The binder covered a long, mostly helical surface of prefoldin subunit 1, formed by stretches near the two ends of the target chain. The complexes described here were modeled, and every binding outcome is a prediction drawn from them, not a measurement.

The target sequence: MSISNEALQKLVNEIQSQAIQAEQQISVVKSQISLKQREIRLLELTSTEVSTLPPSTNVYEGVGKIPTANVDKRLKSETKELKSDIDNLGKKLQYLETTYEKSTENIARILQSGGRA

The starting design, a 66-residue minibinder: SEELKAMIAETDRELLVLFDQLREAIERGASDEEIERIIRRTRRVIQVDEQLDRQLVEAEIAESNQ

Predicted starting complex, target first:
Amino acid sequence: MSISNEALQKLVNEIQSQAIQAEQQISVVKSQISLKQREIRLLELTSTEVSTLPPSTNVYEGVGKIPTANVDKRLKSETKELKSDIDNLGKKLQYLETTYEKSTENIARILQSGGRA
Amino acid sequence: SEELKAMIAETDRELLVLFDQLREAIERGASDEEIERIIRRTRRVIQVDEQLDRQLVEAEIAESNQ
């Protein structure tokens, strides 16, 4: 194996490692987004149920009797926070997908160069 | 930011030039020293491009959280 071929293979291996890491992180981030979307759906269902009651109506939570208006306010705040988390995770996902795509494209171009010799 | 996007676009263009140089050098039968020099620069440019992509995402997240 010539030194040129060895150096080329080392470059490919480094880029391939970047692609593998990005792919693994993409899977994790997608799972995180899915879990937060599920939480939002549950909060929205609860909010719908509570919205059928007068605002002064008391409902029970773990800390005791709470006015419906307080529960609704908390549910909306939690939903807003989850949506912000998803938005930020979406930007991270875009970065990871860009990394993966650039890495696989770079590998293909490098191998095309080496494969014709 | 627009500055980071411009830097990324320039880095992407430089990388394409380096791939063409690498292909040409290999086809021409250039010395191992010349090919290795091109590969080292290619690796450096890839690292810079990845760093800029990460900085852009971090900046976009920071702007969203204001």

The binder's first helix lay along the target from Lys102 to Ser113. Its second helix ran from target Ile3 and Ser4, past a hydrophobic patch at Ala7, Leu8 and Leu11, to Tyr95, Lys91 and Asn88. Each trial was made from, and compared with, the best design so far, which I call the reference.

The first trial was I61Q, in the second helix, where the isoleucine rested against target Asn88 and Lys91. Relative to the reference, it was predicted to be strongly detrimental to binding. The variant could not be placed reliably on the target. Perhaps a polar amide was a poor substitute for hydrocarbon beside the lysine's aliphatic stem.

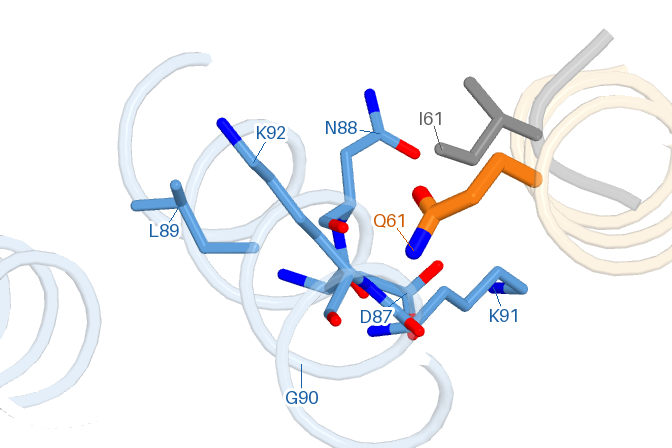
I61Q laid onto the earlier design's pose near target Asn88 and Lys91, with the old side chain gray, the new one orange and target residues blue. In every panel, a dashed line is a polar contact in that particular model; some don't hold up in repeat predictions, and the text doesn't count them.

Next came D32N with I61V. Binder Asp32 touched target Ile3 and hydrogen-bonded to Ser4, while Ile61 met Asn88 and Lys91 at the other end of the same helix. As far as predicted binding went, the pair was detrimental. Asn32 kept only Ile3, Val61 kept only Lys91, and binder Arg43 stopped packing against target Glu14. Either mutation could have been responsible.

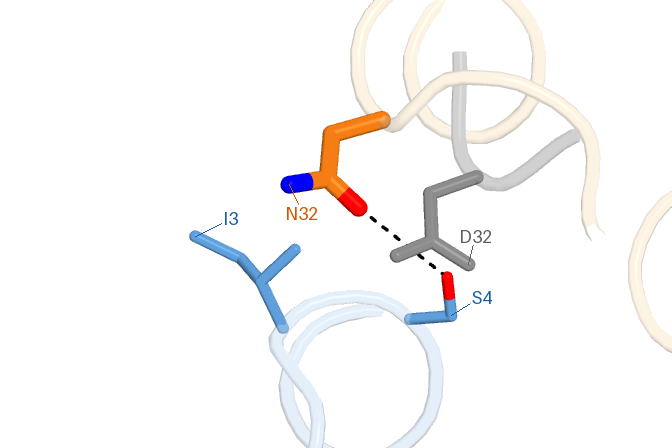
D32N beside target Ile3 and Ser4.

E50Y replaced a second-helix glutamate that only grazed target Gln18, Tyr95 and Thr99. With it in the sequence, computed affinity was essentially unchanged, and it was set aside. The tyrosine lay against Gln18 and Thr99 and hydrogen-bonded to target Ser103, but binder Ile61 lost its contact with target Lys91, which may have offset the gain.

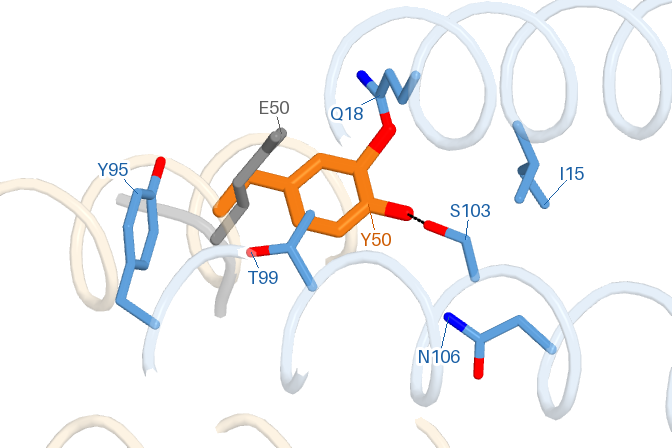
E50Y among target Gln18, Tyr95, Thr99 and Ser103.

D49P removed a mid-helix aspartate that formed a salt bridge with target Lys102. Predicted binding worsened sharply, and no dependable complex emerged. Proline has neither the charge nor the backbone amide hydrogen, so it probably damaged the second helix as well as the ion pair.

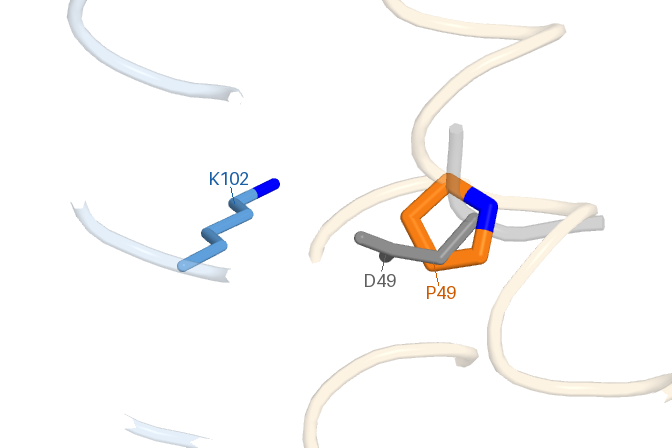
D49P opposite target Lys102.

R54V changed a second-helix arginine that leaned on target Tyr95. With valine in place, modeled binding fell. Valine still reached Tyr95, although binder Arg43 no longer packed against target Glu14. A short, branched side chain may have covered the ring less well, and it is generally less comfortable in a helix.

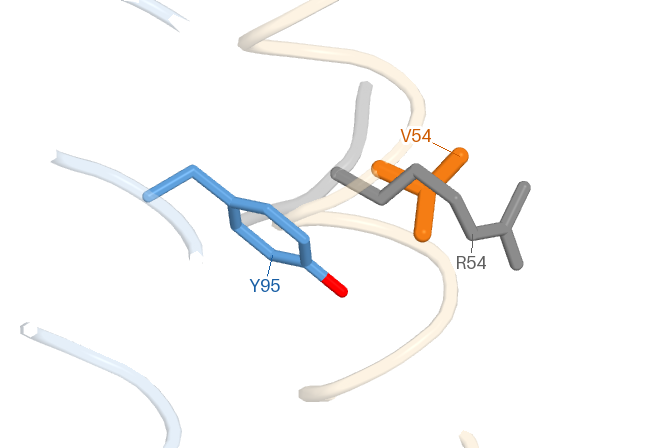
R54V next to target Tyr95.

R23V and E36L were tried together. Arg23, in the binder's first helix, contacted target Ser113, and Glu36, in the second, brushed Ile3 and Ala7. The combination was predicted to be detrimental relative to the reference. Val23 retained Ser113 and Leu36 met target Ile3 and Ser4, but binder Asp32 shifted its packing from Ile3 to Ser4. Farther away, binder Arg54 and Ile61 lost target Tyr95 and Lys91, respectively, suggesting that contact at one end came at the other's expense.

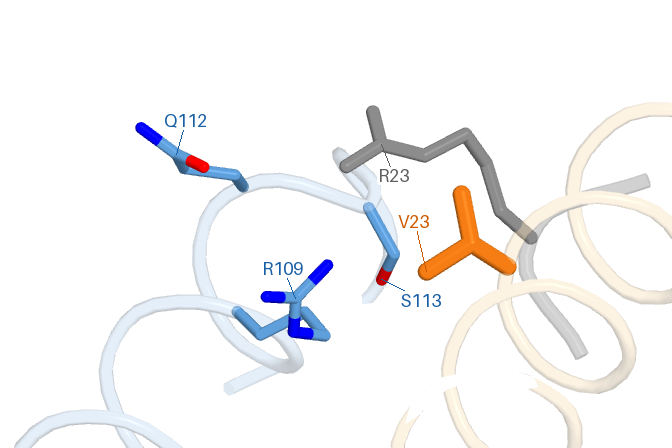
R23V near target Arg109, Gln112 and Ser113.

I39F enlarged the second-helix residue seated on target Ala7, Leu8 and Leu11. For binding, the computed effect was detrimental. The ring kept Ala7 and Leu11 but exchanged Leu8 for Lys10. Binder Ile26 and Thr42 gained contacts, while binder Phe19 lost target Arg109. I suspect the ring was too bulky for the patch and altered how the helices sat.

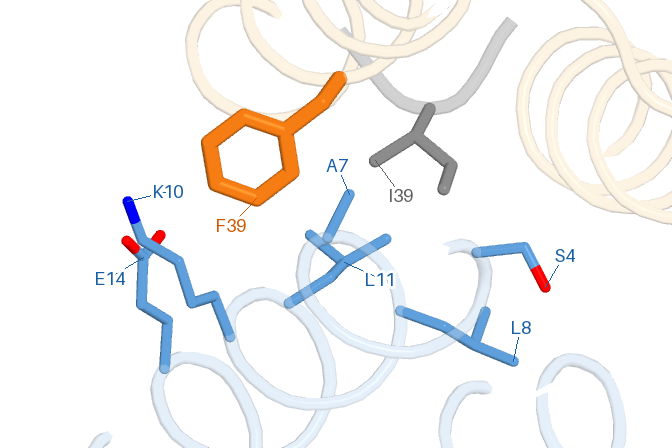
I39F over target Ala7, Leu8, Lys10 and Leu11.

E60D shortened an acidic side chain that lay against target Lys91, late in the second helix. Once it was made, expected affinity was about the same, and the reference stood. Aspartate preserved both the charge and the contact, so the extra length apparently mattered little.

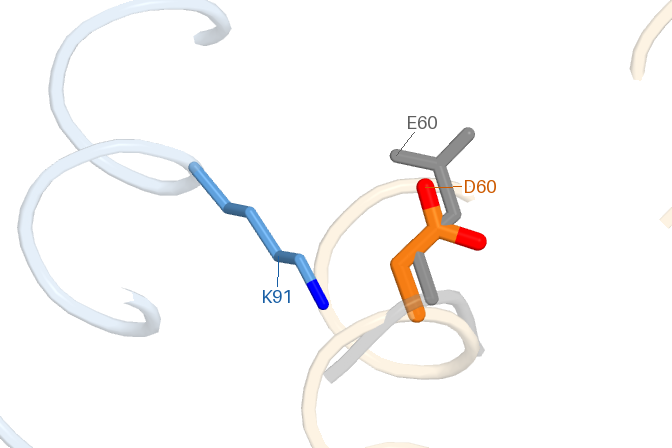
E60D alongside target Lys91.

D32Y with I61L revisited the aspartate at target Ile3 and Ser4 and the isoleucine at Asn88 and Lys91. Modeled binding worsened greatly. There was no trustworthy arrangement to inspect, and the cause could have been the bulky ring, the leucine's different branching, or both.

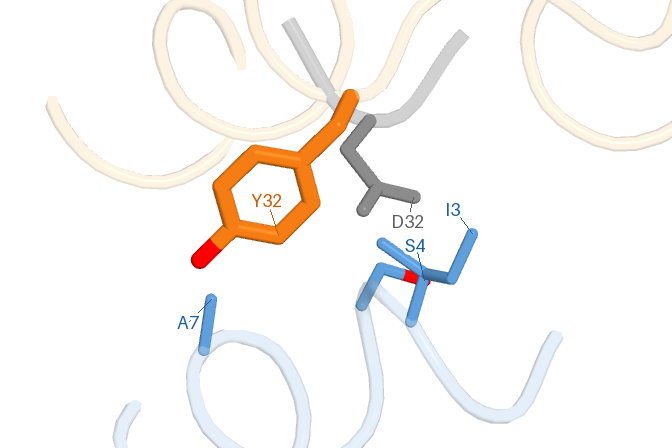
D32Y by target Ile3, Ser4 and Ala7.

I61L was then paired with R23M, changing the same isoleucine along with the arginine on target Ser113. With both in place, predicted binding fell steeply, and the binder's position was again uncertain. Every variant at binder position 61 had fared worse, which hinted at a preference for isoleucine, although leucine was never tested alone.

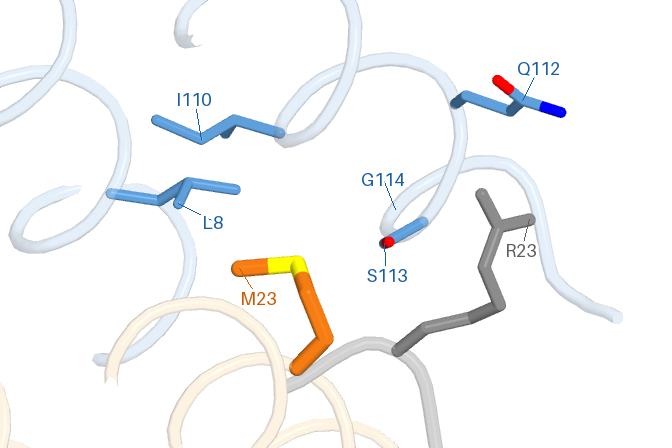
R23M near target Ile110, Ser113 and Gly114.

R54P put proline in place of the arginine resting on target Tyr95. Against the reference, it was predicted to be highly detrimental. The model offered no reliable contacts. Valine here had cost less, consistent with proline adding a distorted helix to the loss of the long side chain.

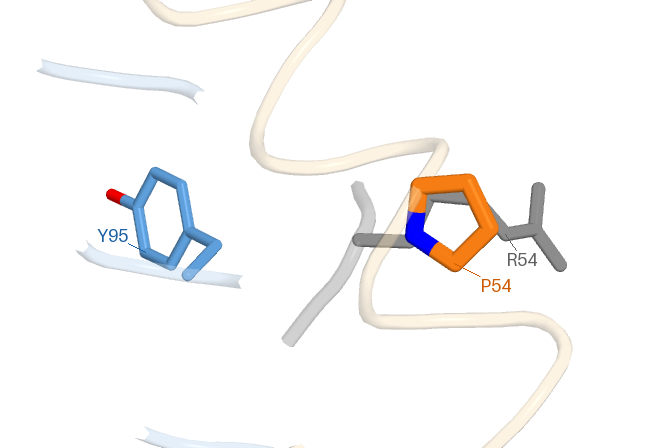
R54P facing target Tyr95.

D53P altered the neighboring aspartate, which touched target Tyr95 and formed a salt bridge with Lys102. In terms of modeled binding, it was detrimental, though less so than the other prolines. The complex was too uncertain to interpret, but lost charge pairing and a disturbed backbone were both plausible causes.

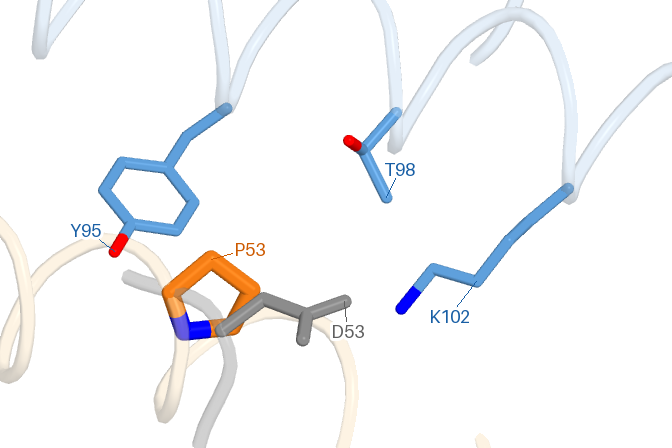
D53P with target Tyr95, Thr98 and Lys102.

L15Y changed a first-helix leucine that made only glancing contact with target Asn106. With tyrosine in the sequence, predicted affinity was much lower, and the binder found no convincing placement. So slight a contact did not explain this; the leucine may instead have supported the binder's own fold.

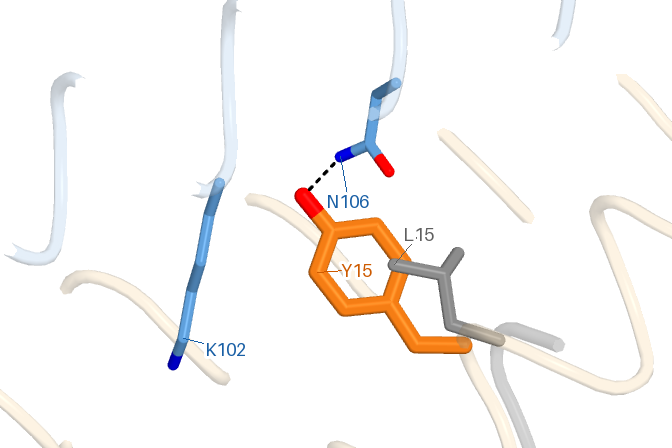
L15Y near target Lys102 and Asn106.

E50F returned to the glutamate skimming target Gln18, Tyr95 and Thr99. Computed binding held, and the reference was kept. Phenylalanine covered Gln18 and Thr99 as tyrosine had, without the hydrogen bond to Ser103. Either ring seemed to fit, but neither was enough alone.

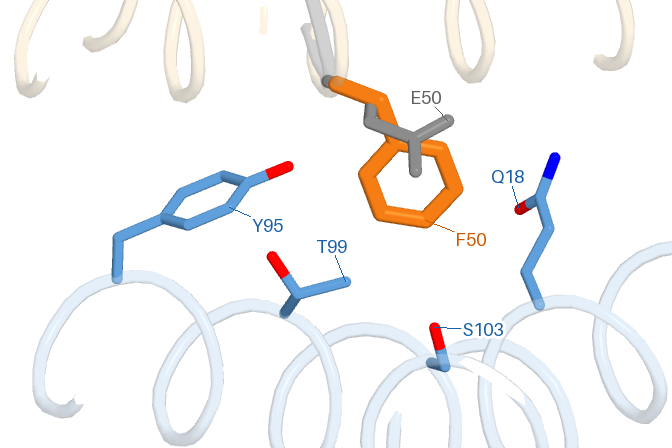
E50F among target Gln18, Tyr95, Thr99 and Ser103.

F19Y was combined with E50Y. Binder Phe19, in the first helix, lay across target Asn106, Arg109 and Ile110, while Glu50 still hardly engaged the target. With both tyrosines in place, predicted binding rose, and this design became the reference.

Tyr19 kept the ring's packing and added hydrogen bonds to target Asn106 and the backbone of Ser113. Tyr50 again met Gln18, Thr99 and Ser103. Binder Ile46 gained target Asn106, while Arg43 lost its packing on Glu14. Since E50Y alone had been neutral, the Tyr19 hydroxyl was a likely contributor, but whether it needed Tyr50 remained untested.

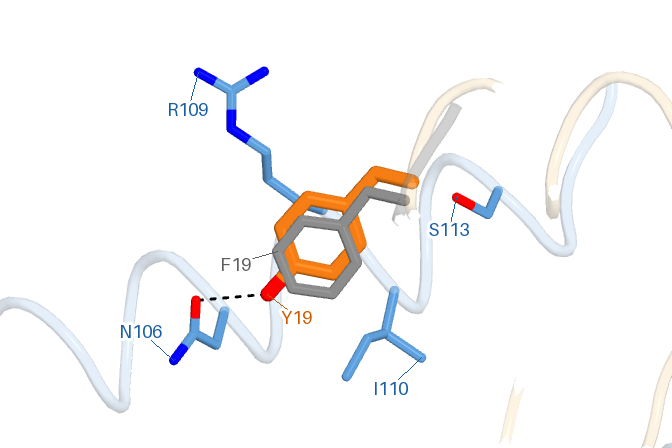
F19Y against target Asn106, Arg109, Ile110 and Ser113.

I46L changed the second-helix isoleucine that now rested on target Asn106. Relative to the new reference, it was predicted to be detrimental. Leucine contacted target Ile15 instead. Moving the branch point seemed to redirect the side chain away from the asparagine that binder Tyr19 also engaged.

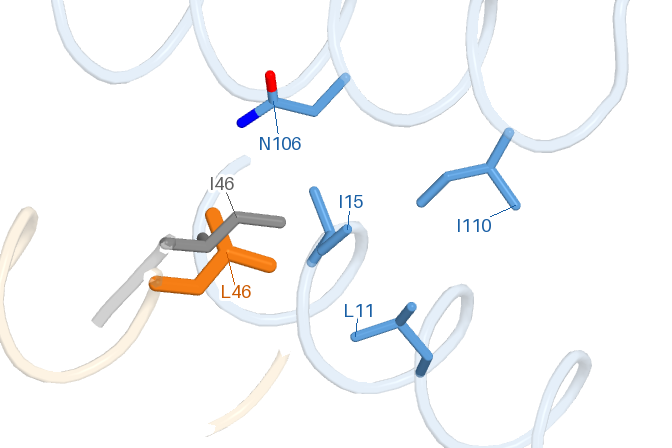
I46L amid target Leu11, Ile15, Asn106 and Ile110.

I26Y replaced a first-helix residue that, in this reference, scarcely reached target Ser113 and Gly114. For modeled binding, it was beneficial, and it was carried forward. Tyr26 settled against Gly114, and binder Asp32 gained packing on target Ser4. Glycine leaves the backbone exposed, which probably suited a broad ring with longer reach.

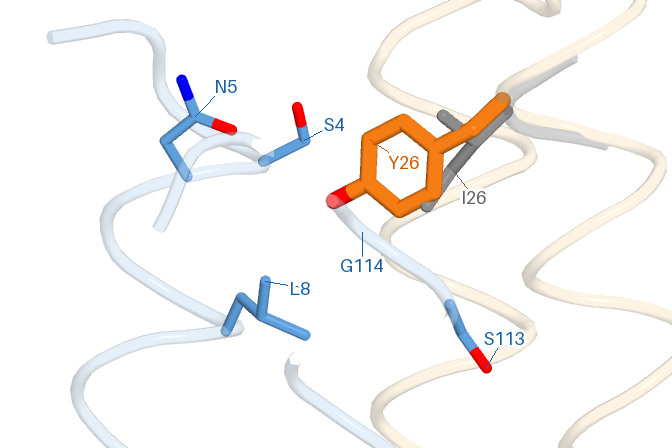
I26Y near target Ser4, Leu8, Ser113 and Gly114.

V57F enlarged a second-helix valine that touched target Lys91 and Tyr95. Once it was in the sequence, expected affinity was higher, and the variant became the reference. Phe57 kept both neighbors and also reached target Lys92. The lysine stems and tyrosine ring likely offered more nonpolar surface than valine could cover.

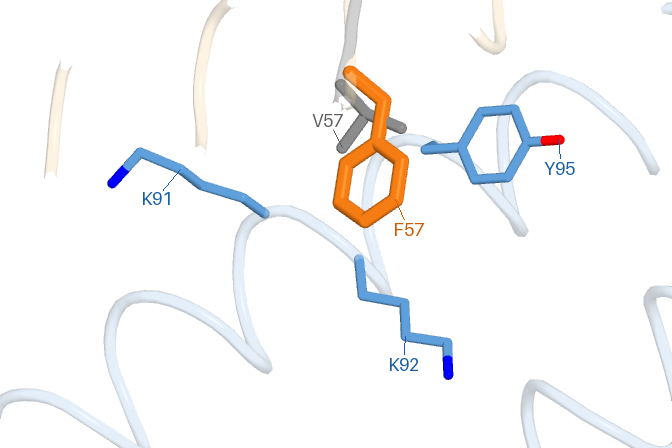
V57F beside target Lys91, Lys92 and Tyr95.

R54Y put an aromatic ring where the arginine lay on target Tyr95. Predicted binding held about level, and the mutation was not kept. Tyrosine made the same contact. Taken with the valine and proline results, this suggested that the position needed a sizable, helix-compatible side chain more than a positive charge.

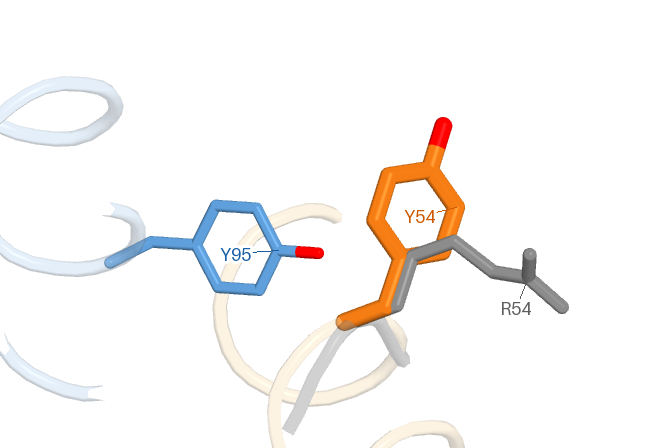
R54Y next to target Tyr95.

The best design carried F19Y, I26Y, E50Y and V57F. It was predicted to bind far better than the starting design, and its interface was modeled with confidence.

Its sequence: SEELKAMIAETDRELLVLYDQLREAYERGASDEEIERIIRRTRRVIQVDYQLDRQLFEAEIAESNQ

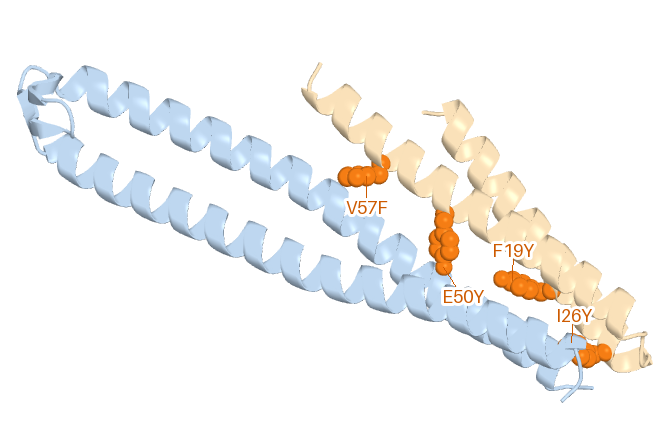
The whole final complex, with the target pale blue, the binder pale orange and the side chains changed by F19Y, I26Y, E50Y and V57F as orange spheres.

Against this target, the predictions favored intact helices carrying aromatic rings at particular sites: tyrosine at binder position 19 to pack and hydrogen-bond between target Asn106 and Ser113, tyrosine at 26 over Gly114, and phenylalanine at 57 against Lys91, Lys92 and Tyr95. Tyrosine at 50 fitted by target Gln18, Thr99 and Ser103, but accompanied a gain only together with Tyr19. Isoleucine remained the preferred residue at binder position 39, on the target's hydrophobic patch, at 46, by Asn106, and at 61, by Asn88 and Lys91.

The favored design also kept binder Asp12, Asp49 and Asp53 around target Lys102, Arg43 paired with target Glu14, and Asp32 hydrogen-bonded to target Ser4, although no trial isolated the value of those interactions. Binder position 54 accepted arginine or tyrosine, and 60 accepted either acid. The predictions argued against proline in the second helix, tyrosine at 15, phenylalanine at 39, leucine at 46, valine at 54 and glutamine at 61. Added bulk was favored where it extended the existing packing without displacing contacts elsewhere.